Mutations in an antibody Fv against an addiction module antidote protein

The target is an addiction module antidote protein, with the sequence: MTTKTTLFDAADYLDTPERQVAYITAALKSGDADFVRDALGLVARARGMADIAKKAGLNRESLYKALGETGNPEFGTVMRIVNALGLTLSARQAPSGPAPKRRRTA

The starting Fv, its heavy chain (HC) and light chain (LC) each numbered sequentially, is: VH: EVQLVQSGAEVKKPGSSVKVSCKASGYTFTGYLYSWVRQAPGQGLEWMGVIKPSTGATNYAQKFQGRVTITADESTSTAYMELSSLRSEDTAVYYCARLDVKYFLLLDYWGQGTLVTVSS VL: NFMLTQPHSVSESPGKTVTISCTRSSGSIEKSFVQWYQQRPGSAPTTVIYENSKRPSGVPDRFSGSIDSSSNSASLTISGLKTEDEADYYCQSIDLSLEIVVFGGGTKLTVL

All structures and binding changes here are computed predictions rather than measurements.

1. Compared with the starting design, the binder carrying valine in place of LC Lys31 shows a predicted loss of affinity. The mutation exchanges a long, positively charged side chain in CDR-L1 for a short, branched hydrophobic one. Neither version is placed reliably on the target, so contacts cannot explain the loss. The starting design remains the current lead.

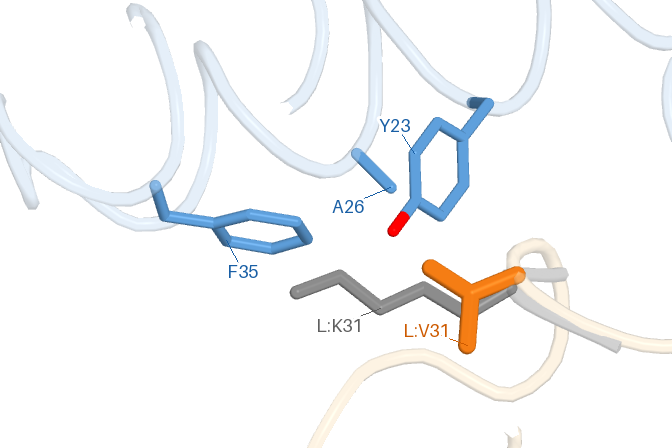
Valine (orange) in place of LC Lys31 (gray), with target Tyr23, Ala26 and Phe35 (blue) and the old binder laid onto the new pose. Each close-up shows one of several predicted models, with close polar atoms joined by dashes; a bond that most other predictions lack is treated as absent in the text.

2. This trial models methionine in place of HC Val50 and isoleucine in place of LC Glu99, and the pair appears to impair binding. The first mutation lengthens a hydrophobic side chain in CDR-H2, and the second removes a carboxylate from CDR-L3. The pose is uncertain before and after, and neither mutation can be blamed alone. Both are dropped.

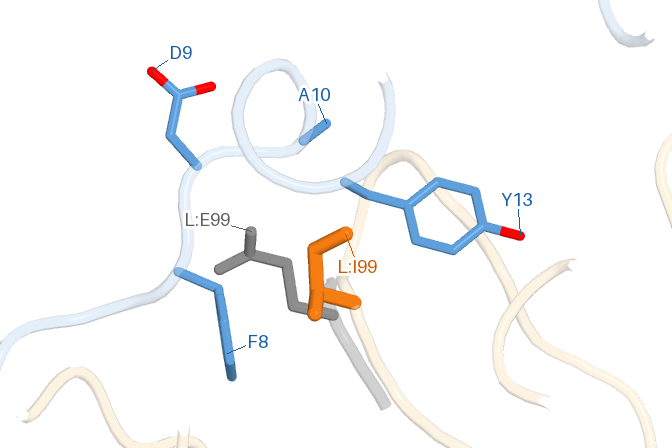
Isoleucine in place of LC Glu99, overlaid in the new pose, with target Phe8, Asp9, Ala10 and Tyr13.

3. For glutamate in place of HC Val101 and methionine in place of LC Lys31, the prediction is a probable impairment. Adding an acid to CDR-H3 and removing a base from CDR-L1 makes the binder more negative, but without a dependable pose the cause stays open. The current lead is unchanged.

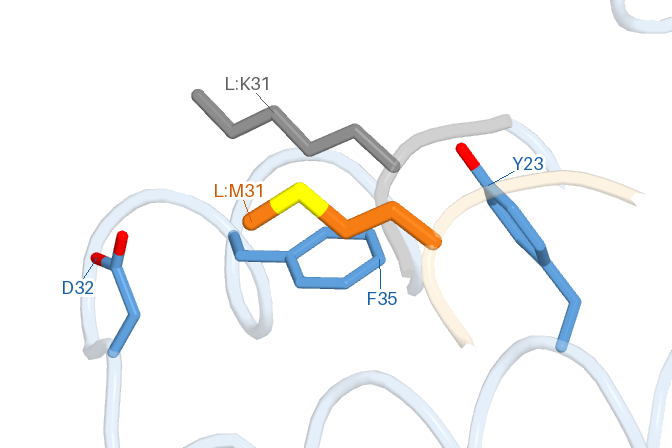
Methionine in place of LC Lys31, with target Tyr23, Asp32 and Phe35.

4. Relative to the current lead, the binder with methionine in place of LC Glu99 loses predicted affinity. No contacts can be assigned with confidence. Since this mutation stands alone, it suggests that the position suits a charged, hydrogen-bonding group better than a hydrophobic one, which also fits trial 2. Glutamate stays.

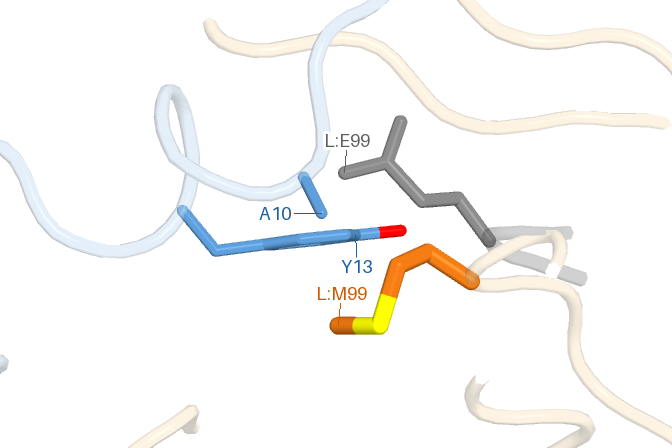
Methionine in place of LC Glu99, overlaid in the new pose, with target Ala10 and Tyr13.

5. Modeled here are methionine in place of HC Asn59 and tryptophan in place of LC Glu51, and together they appear to weaken binding. Polar side chains in CDR-H2 and CDR-L2 give way to larger, more hydrophobic ones. The complex is again too uncertain to supply a reason, and neither is kept.

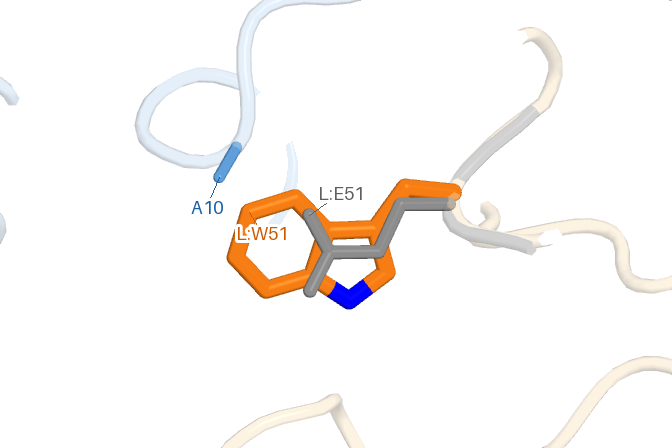
Tryptophan in place of LC Glu51, overlaid in the new pose, with target Ala10.

6. With arginine in place of LC Lys31, the expected result is a large improvement. The binder now adopts a well-defined pose, in which LC Arg31 forms a salt bridge with target Asp38, lies against target Phe35 and makes a backbone hydrogen bond to target Tyr23. Lysine is also positive, so charge alone is an unlikely explanation. Arginine's flat guanidinium group is probably better at pairing with a carboxylate beside an aromatic ring. This variant becomes the current lead.

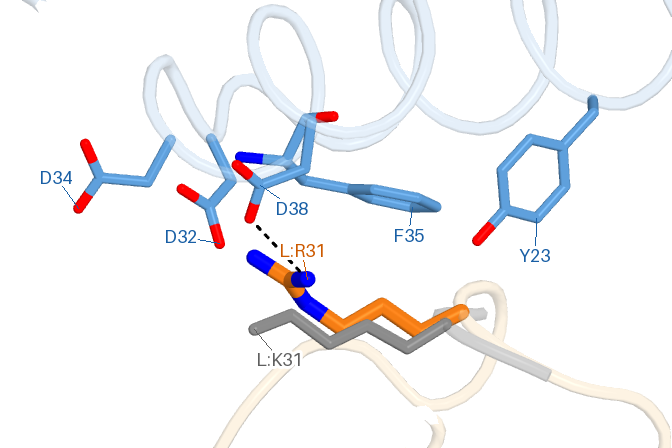
Arginine in place of LC Lys31, with target Tyr23, Asp32, Asp34, Phe35 and Asp38.

7. Against the current lead, the binder carrying serine in place of HC Ala57 and leucine in place of LC Arg31 shows a large computed loss of affinity. HC Ala57 rests on target Thr5 and Leu7 in the lead, whereas the variant has no reliable pose. Leucine cannot form the salt bridge to target Asp38, and trial 6 makes this the likelier cause, although the serine may contribute. Both are discarded.

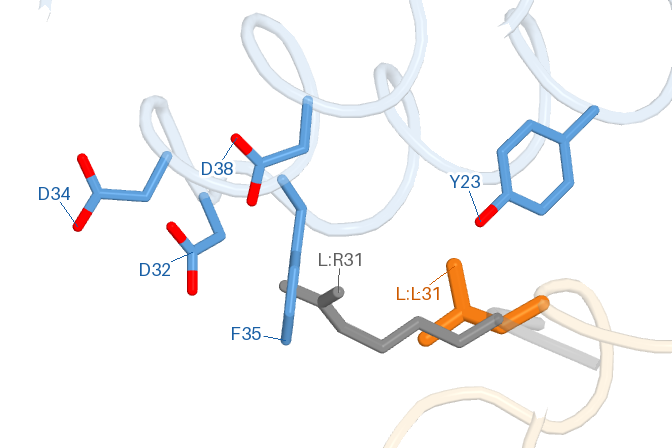
Leucine in place of LC Arg31, with target Tyr23, Phe35 and Asp38.

8. Proline in place of HC Val101 and serine in place of LC Glu30 are modeled together, and they appear to impair binding. Proline retains valine's contact with target Asp12. Where the glutamate touches target Ala26 and Phe35, serine touches Asp32 and Phe35 and hydrogen-bonds to Asp32. The pose shifts: LC Ser28 and Arg31 leave target Phe35, and LC Arg31 loses its bond to target Tyr23 and nears the like charge of target Arg37. This disturbance of CDR-L1 may account for the loss, and the pair is not adopted.

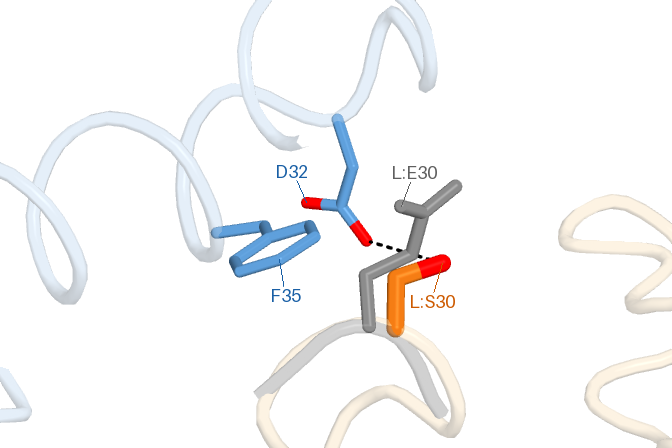
Serine in place of LC Glu30, overlaid in the new pose, with target Asp32 and Phe35.

9. For valine in place of HC Lys52, the prediction is a severe impairment. This CDR-H2 lysine lies against target Leu7, and with valine the binder no longer settles into a clear pose. The methylene groups of lysine can serve as a hydrophobic surface, and valine plausibly lacks the reach to replace them. Lysine is retained.

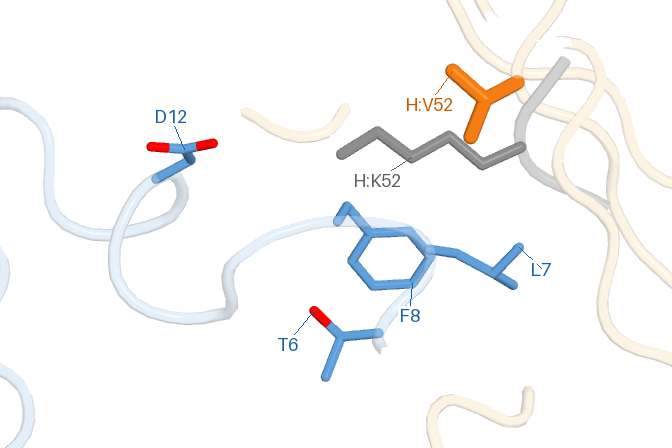
Valine in place of HC Lys52, with target Thr6, Leu7, Phe8 and Asp12.

10. Compared with the current lead, the binder carrying tyrosine in place of LC Phe33 and valine in place of LC Ile94 gains predicted affinity. The local contacts do not explain why: either ring only grazes target Arg19, and valine gives up isoleucine's steady contact with target Phe8. The pose moves, however, bringing HC Leu99 onto target Phe8 and HC Val101 onto target Tyr13. That packing may outweigh a new approach of LC Lys54 to the like-charged target Arg19. Both mutations pass into the current lead.

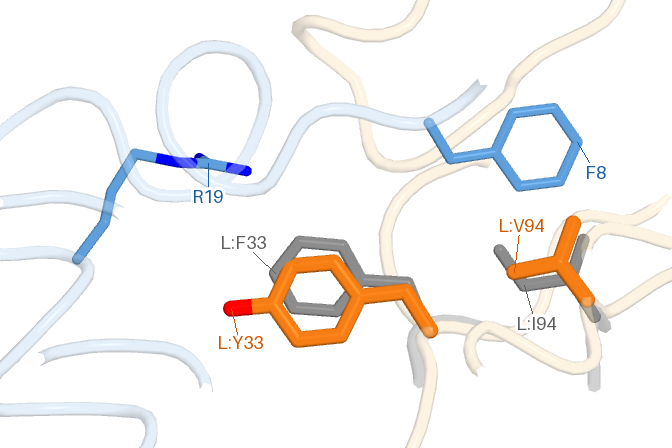
Tyrosine in place of LC Phe33 and valine in place of LC Ile94, with target Phe8 and Arg19.

11. This trial models methionine in place of HC Ala57 and tryptophan in place of HC Lys102, which appear to impair binding greatly. Methionine keeps the contact with target Leu7 and adds Thr6, while tryptophan keeps the backbone hydrogen bond to target Arg19 and adds packing against Asp15. Elsewhere, LC Arg31 gains a salt bridge with target Asp32, but HC Phe104 loses target Leu14 and Tyr23. The added bulk may displace packing that is worth more than the new contacts. The lead stands.

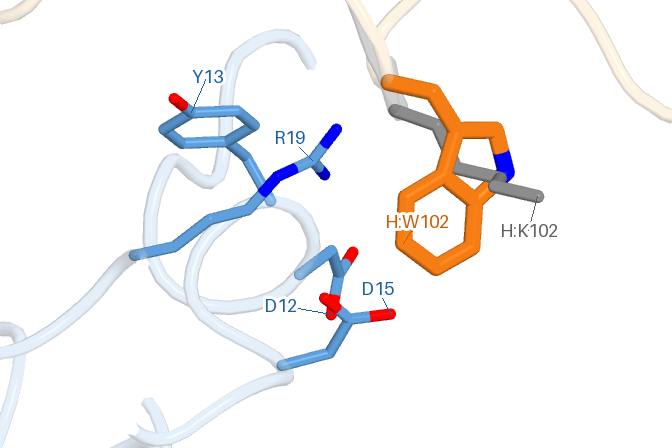
Tryptophan in place of HC Lys102, with target Asp12, Tyr13, Asp15 and Arg19.

12. With serine in place of LC Glu51 and phenylalanine in place of LC Leu98, binding is expected to be much weaker. In the lead, LC Glu51 forms a salt bridge with target Arg19 and LC Leu98 makes no consistent contact; the variant cannot be placed with confidence. Loss of the charge pair is a reasonable explanation, though the phenylalanine is not tested separately. Neither mutation goes forward.

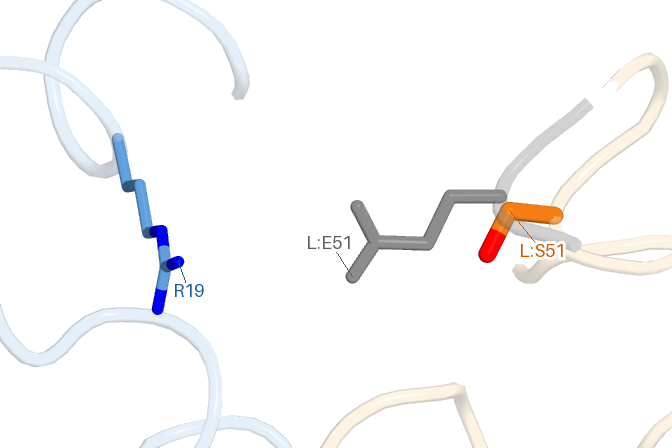
Serine in place of LC Glu51, with target Arg19.

13. Relative to the current lead, the binder with arginine in place of HC Phe104 and methionine in place of LC Glu30 shows a computed gain in affinity. The phenylalanine lies against target Tyr13, Leu14 and Tyr23. Arginine instead hydrogen-bonds to the backbone of target Asp12 and Tyr13, forms a salt bridge with Asp15, and contacts Tyr13 and Arg19 despite the latter's positive charge. HC Leu105 and LC Tyr33 also close on target Tyr13, with LC Tyr33 adding a backbone hydrogen bond, while HC Lys102 loses its bond to target Arg19. Methionine touches target Ala26 and Phe35 as glutamate does, and may suit these nonpolar partners better. Either mutation could contribute, and both join the current lead.

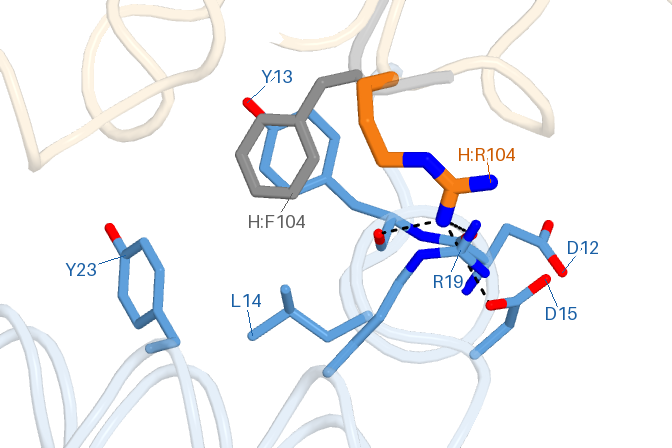
Arginine in place of HC Phe104, with target Asp12, Tyr13, Leu14, Asp15, Arg19 and Tyr23.

14. Modeled here are tyrosine in place of HC Arg104 and isoleucine in place of LC Tyr33, and they appear to weaken binding sharply. HC Tyr104 still touches target Tyr13 but lacks arginine's hydrogen bonds and salt bridge, and LC Ile33 has no lasting contact. As the pose shifts, LC Met30 reaches target Ser30 and LC Leu96 reaches target Tyr23, but HC Leu33 loses target Leu7 and Phe8, and HC Ala57 loses target Leu7. Loosening the hold around target Tyr13 seems to unseat the neighboring hydrophobic patch as well. The pair is rejected.

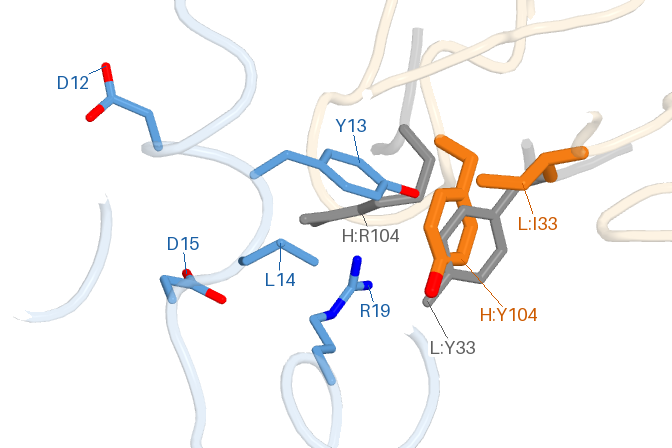
Tyrosine in place of HC Arg104 and isoleucine in place of LC Tyr33, with target Asp12, Tyr13, Asp15 and Arg19.

15. For arginine in place of LC Ser32 and phenylalanine in place of LC Tyr33, the prediction is a large impairment. In the lead, the serine only brushes target Tyr13, while LC Tyr33 packs against it and makes a backbone hydrogen bond to it. The variant has no trustworthy pose. Arginine may crowd the site, or the missing hydroxyl may matter, but the trial cannot separate these effects. The lead is unchanged.

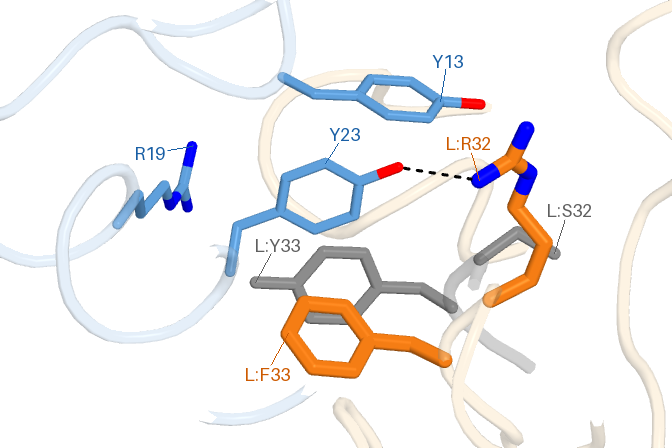
Arginine in place of LC Ser32 and phenylalanine in place of LC Tyr33, with target Tyr13, Arg19 and Tyr23.

16. Against the current lead, the binder carrying asparagine in place of HC Asp100 and proline in place of HC Val101 gains predicted affinity. Contacts offer no explanation: neither residue at HC position 100 engages the target steadily, and proline keeps valine's contact with target Asp12 while losing Tyr13. Proline may stiffen CDR-H3, and asparagine removes a negative charge from a loop facing acidic target residues. The same proline accompanies a loss in trial 8, so any benefit may depend on context or be masked there. Both mutations enter the current lead.

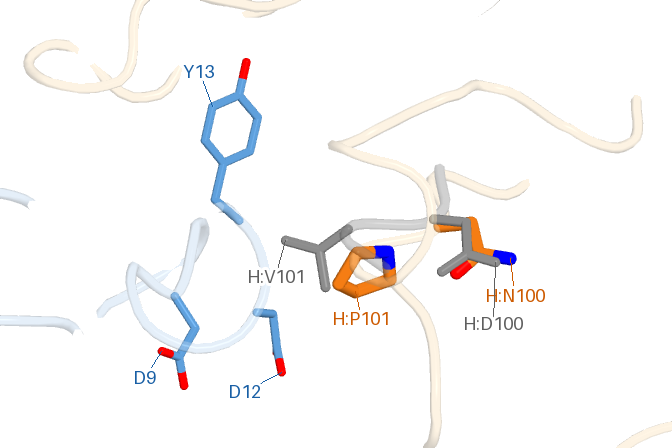
Asparagine in place of HC Asp100 and proline in place of HC Val101, with target Asp9, Asp12 and Tyr13.

17. This trial models methionine in place of LC Val101, and it appears to impair binding. Both side chains make only glancing contact with target Phe8, so the interface shows no clear cause. The compact valine may support the shape of CDR-L3 better, and it is retained.

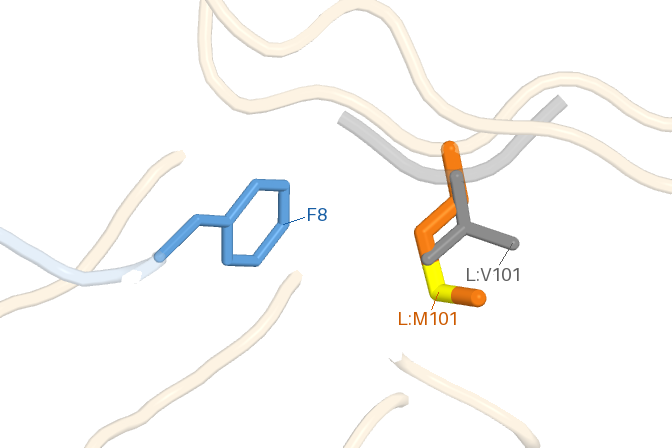
Methionine in place of LC Val101, with target Phe8.

The best design overall is the variant from trial 16: VH: EVQLVQSGAEVKKPGSSVKVSCKASGYTFTGYLYSWVRQAPGQGLEWMGVIKPSTGATNYAQKFQGRVTITADESTSTAYMELSSLRSEDTAVYYCARLNPKYRLLLDYWGQGTLVTVSS VL: NFMLTQPHSVSESPGKTVTISCTRSSGSIMRSYVQWYQQRPGSAPTTVIYENSKRPSGVPDRFSGSIDSSSNSASLTISGLKTEDEADYYCQSVDLSLEIVVFGGGTKLTVL

It carries HC Asn100, Pro101 and Arg104 together with LC Met30, Arg31, Tyr33 and Val94. Its interface is modeled with confidence, and it is predicted to bind far better than the starting design.

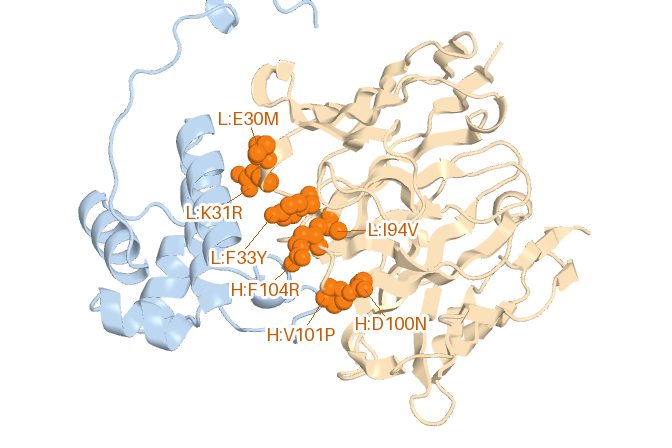
The whole final complex, with the target pale blue, the binder pale orange and the side chains that differ from the start as orange spheres.

The predictions favor a binder that surrounds target Leu7, Phe8 and Tyr13 with mostly hydrophobic side chains. In the final design, HC Leu33, Val50, Ala57 and the long Lys52 meet target Leu7. HC Leu33, Leu99 and Leu105, with LC Val94 and Leu96, cover target Phe8; the last three also join the aromatic LC Tyr33 against target Tyr13. A glutamate at LC position 99 adds hydrogen bonds to the backbone of target Leu7 and Phe8.

Around this core, the predictions favor well-placed charges. The clearest case is arginine at LC position 31, facing target Asp38 and Phe35. Arginine at HC position 104, facing target Asp15, and glutamate at LC position 51, facing target Arg19, are supported by their contacts and by paired mutations. Methionine at LC position 30, beside target Ala26 and Phe35, and HC Asn100 and Pro101 are likewise favored only as parts of pairs.

The predictions disfavor aliphatic replacements at LC positions 31 and 99, shortening HC Lys52 to valine, and lengthening LC Val101 to methionine. They also go against combinations that remove a salt bridge or add bulk at HC positions 57 and 102 or LC position 32. Extra contacts appear to be worth little when they cost the binder its established packing.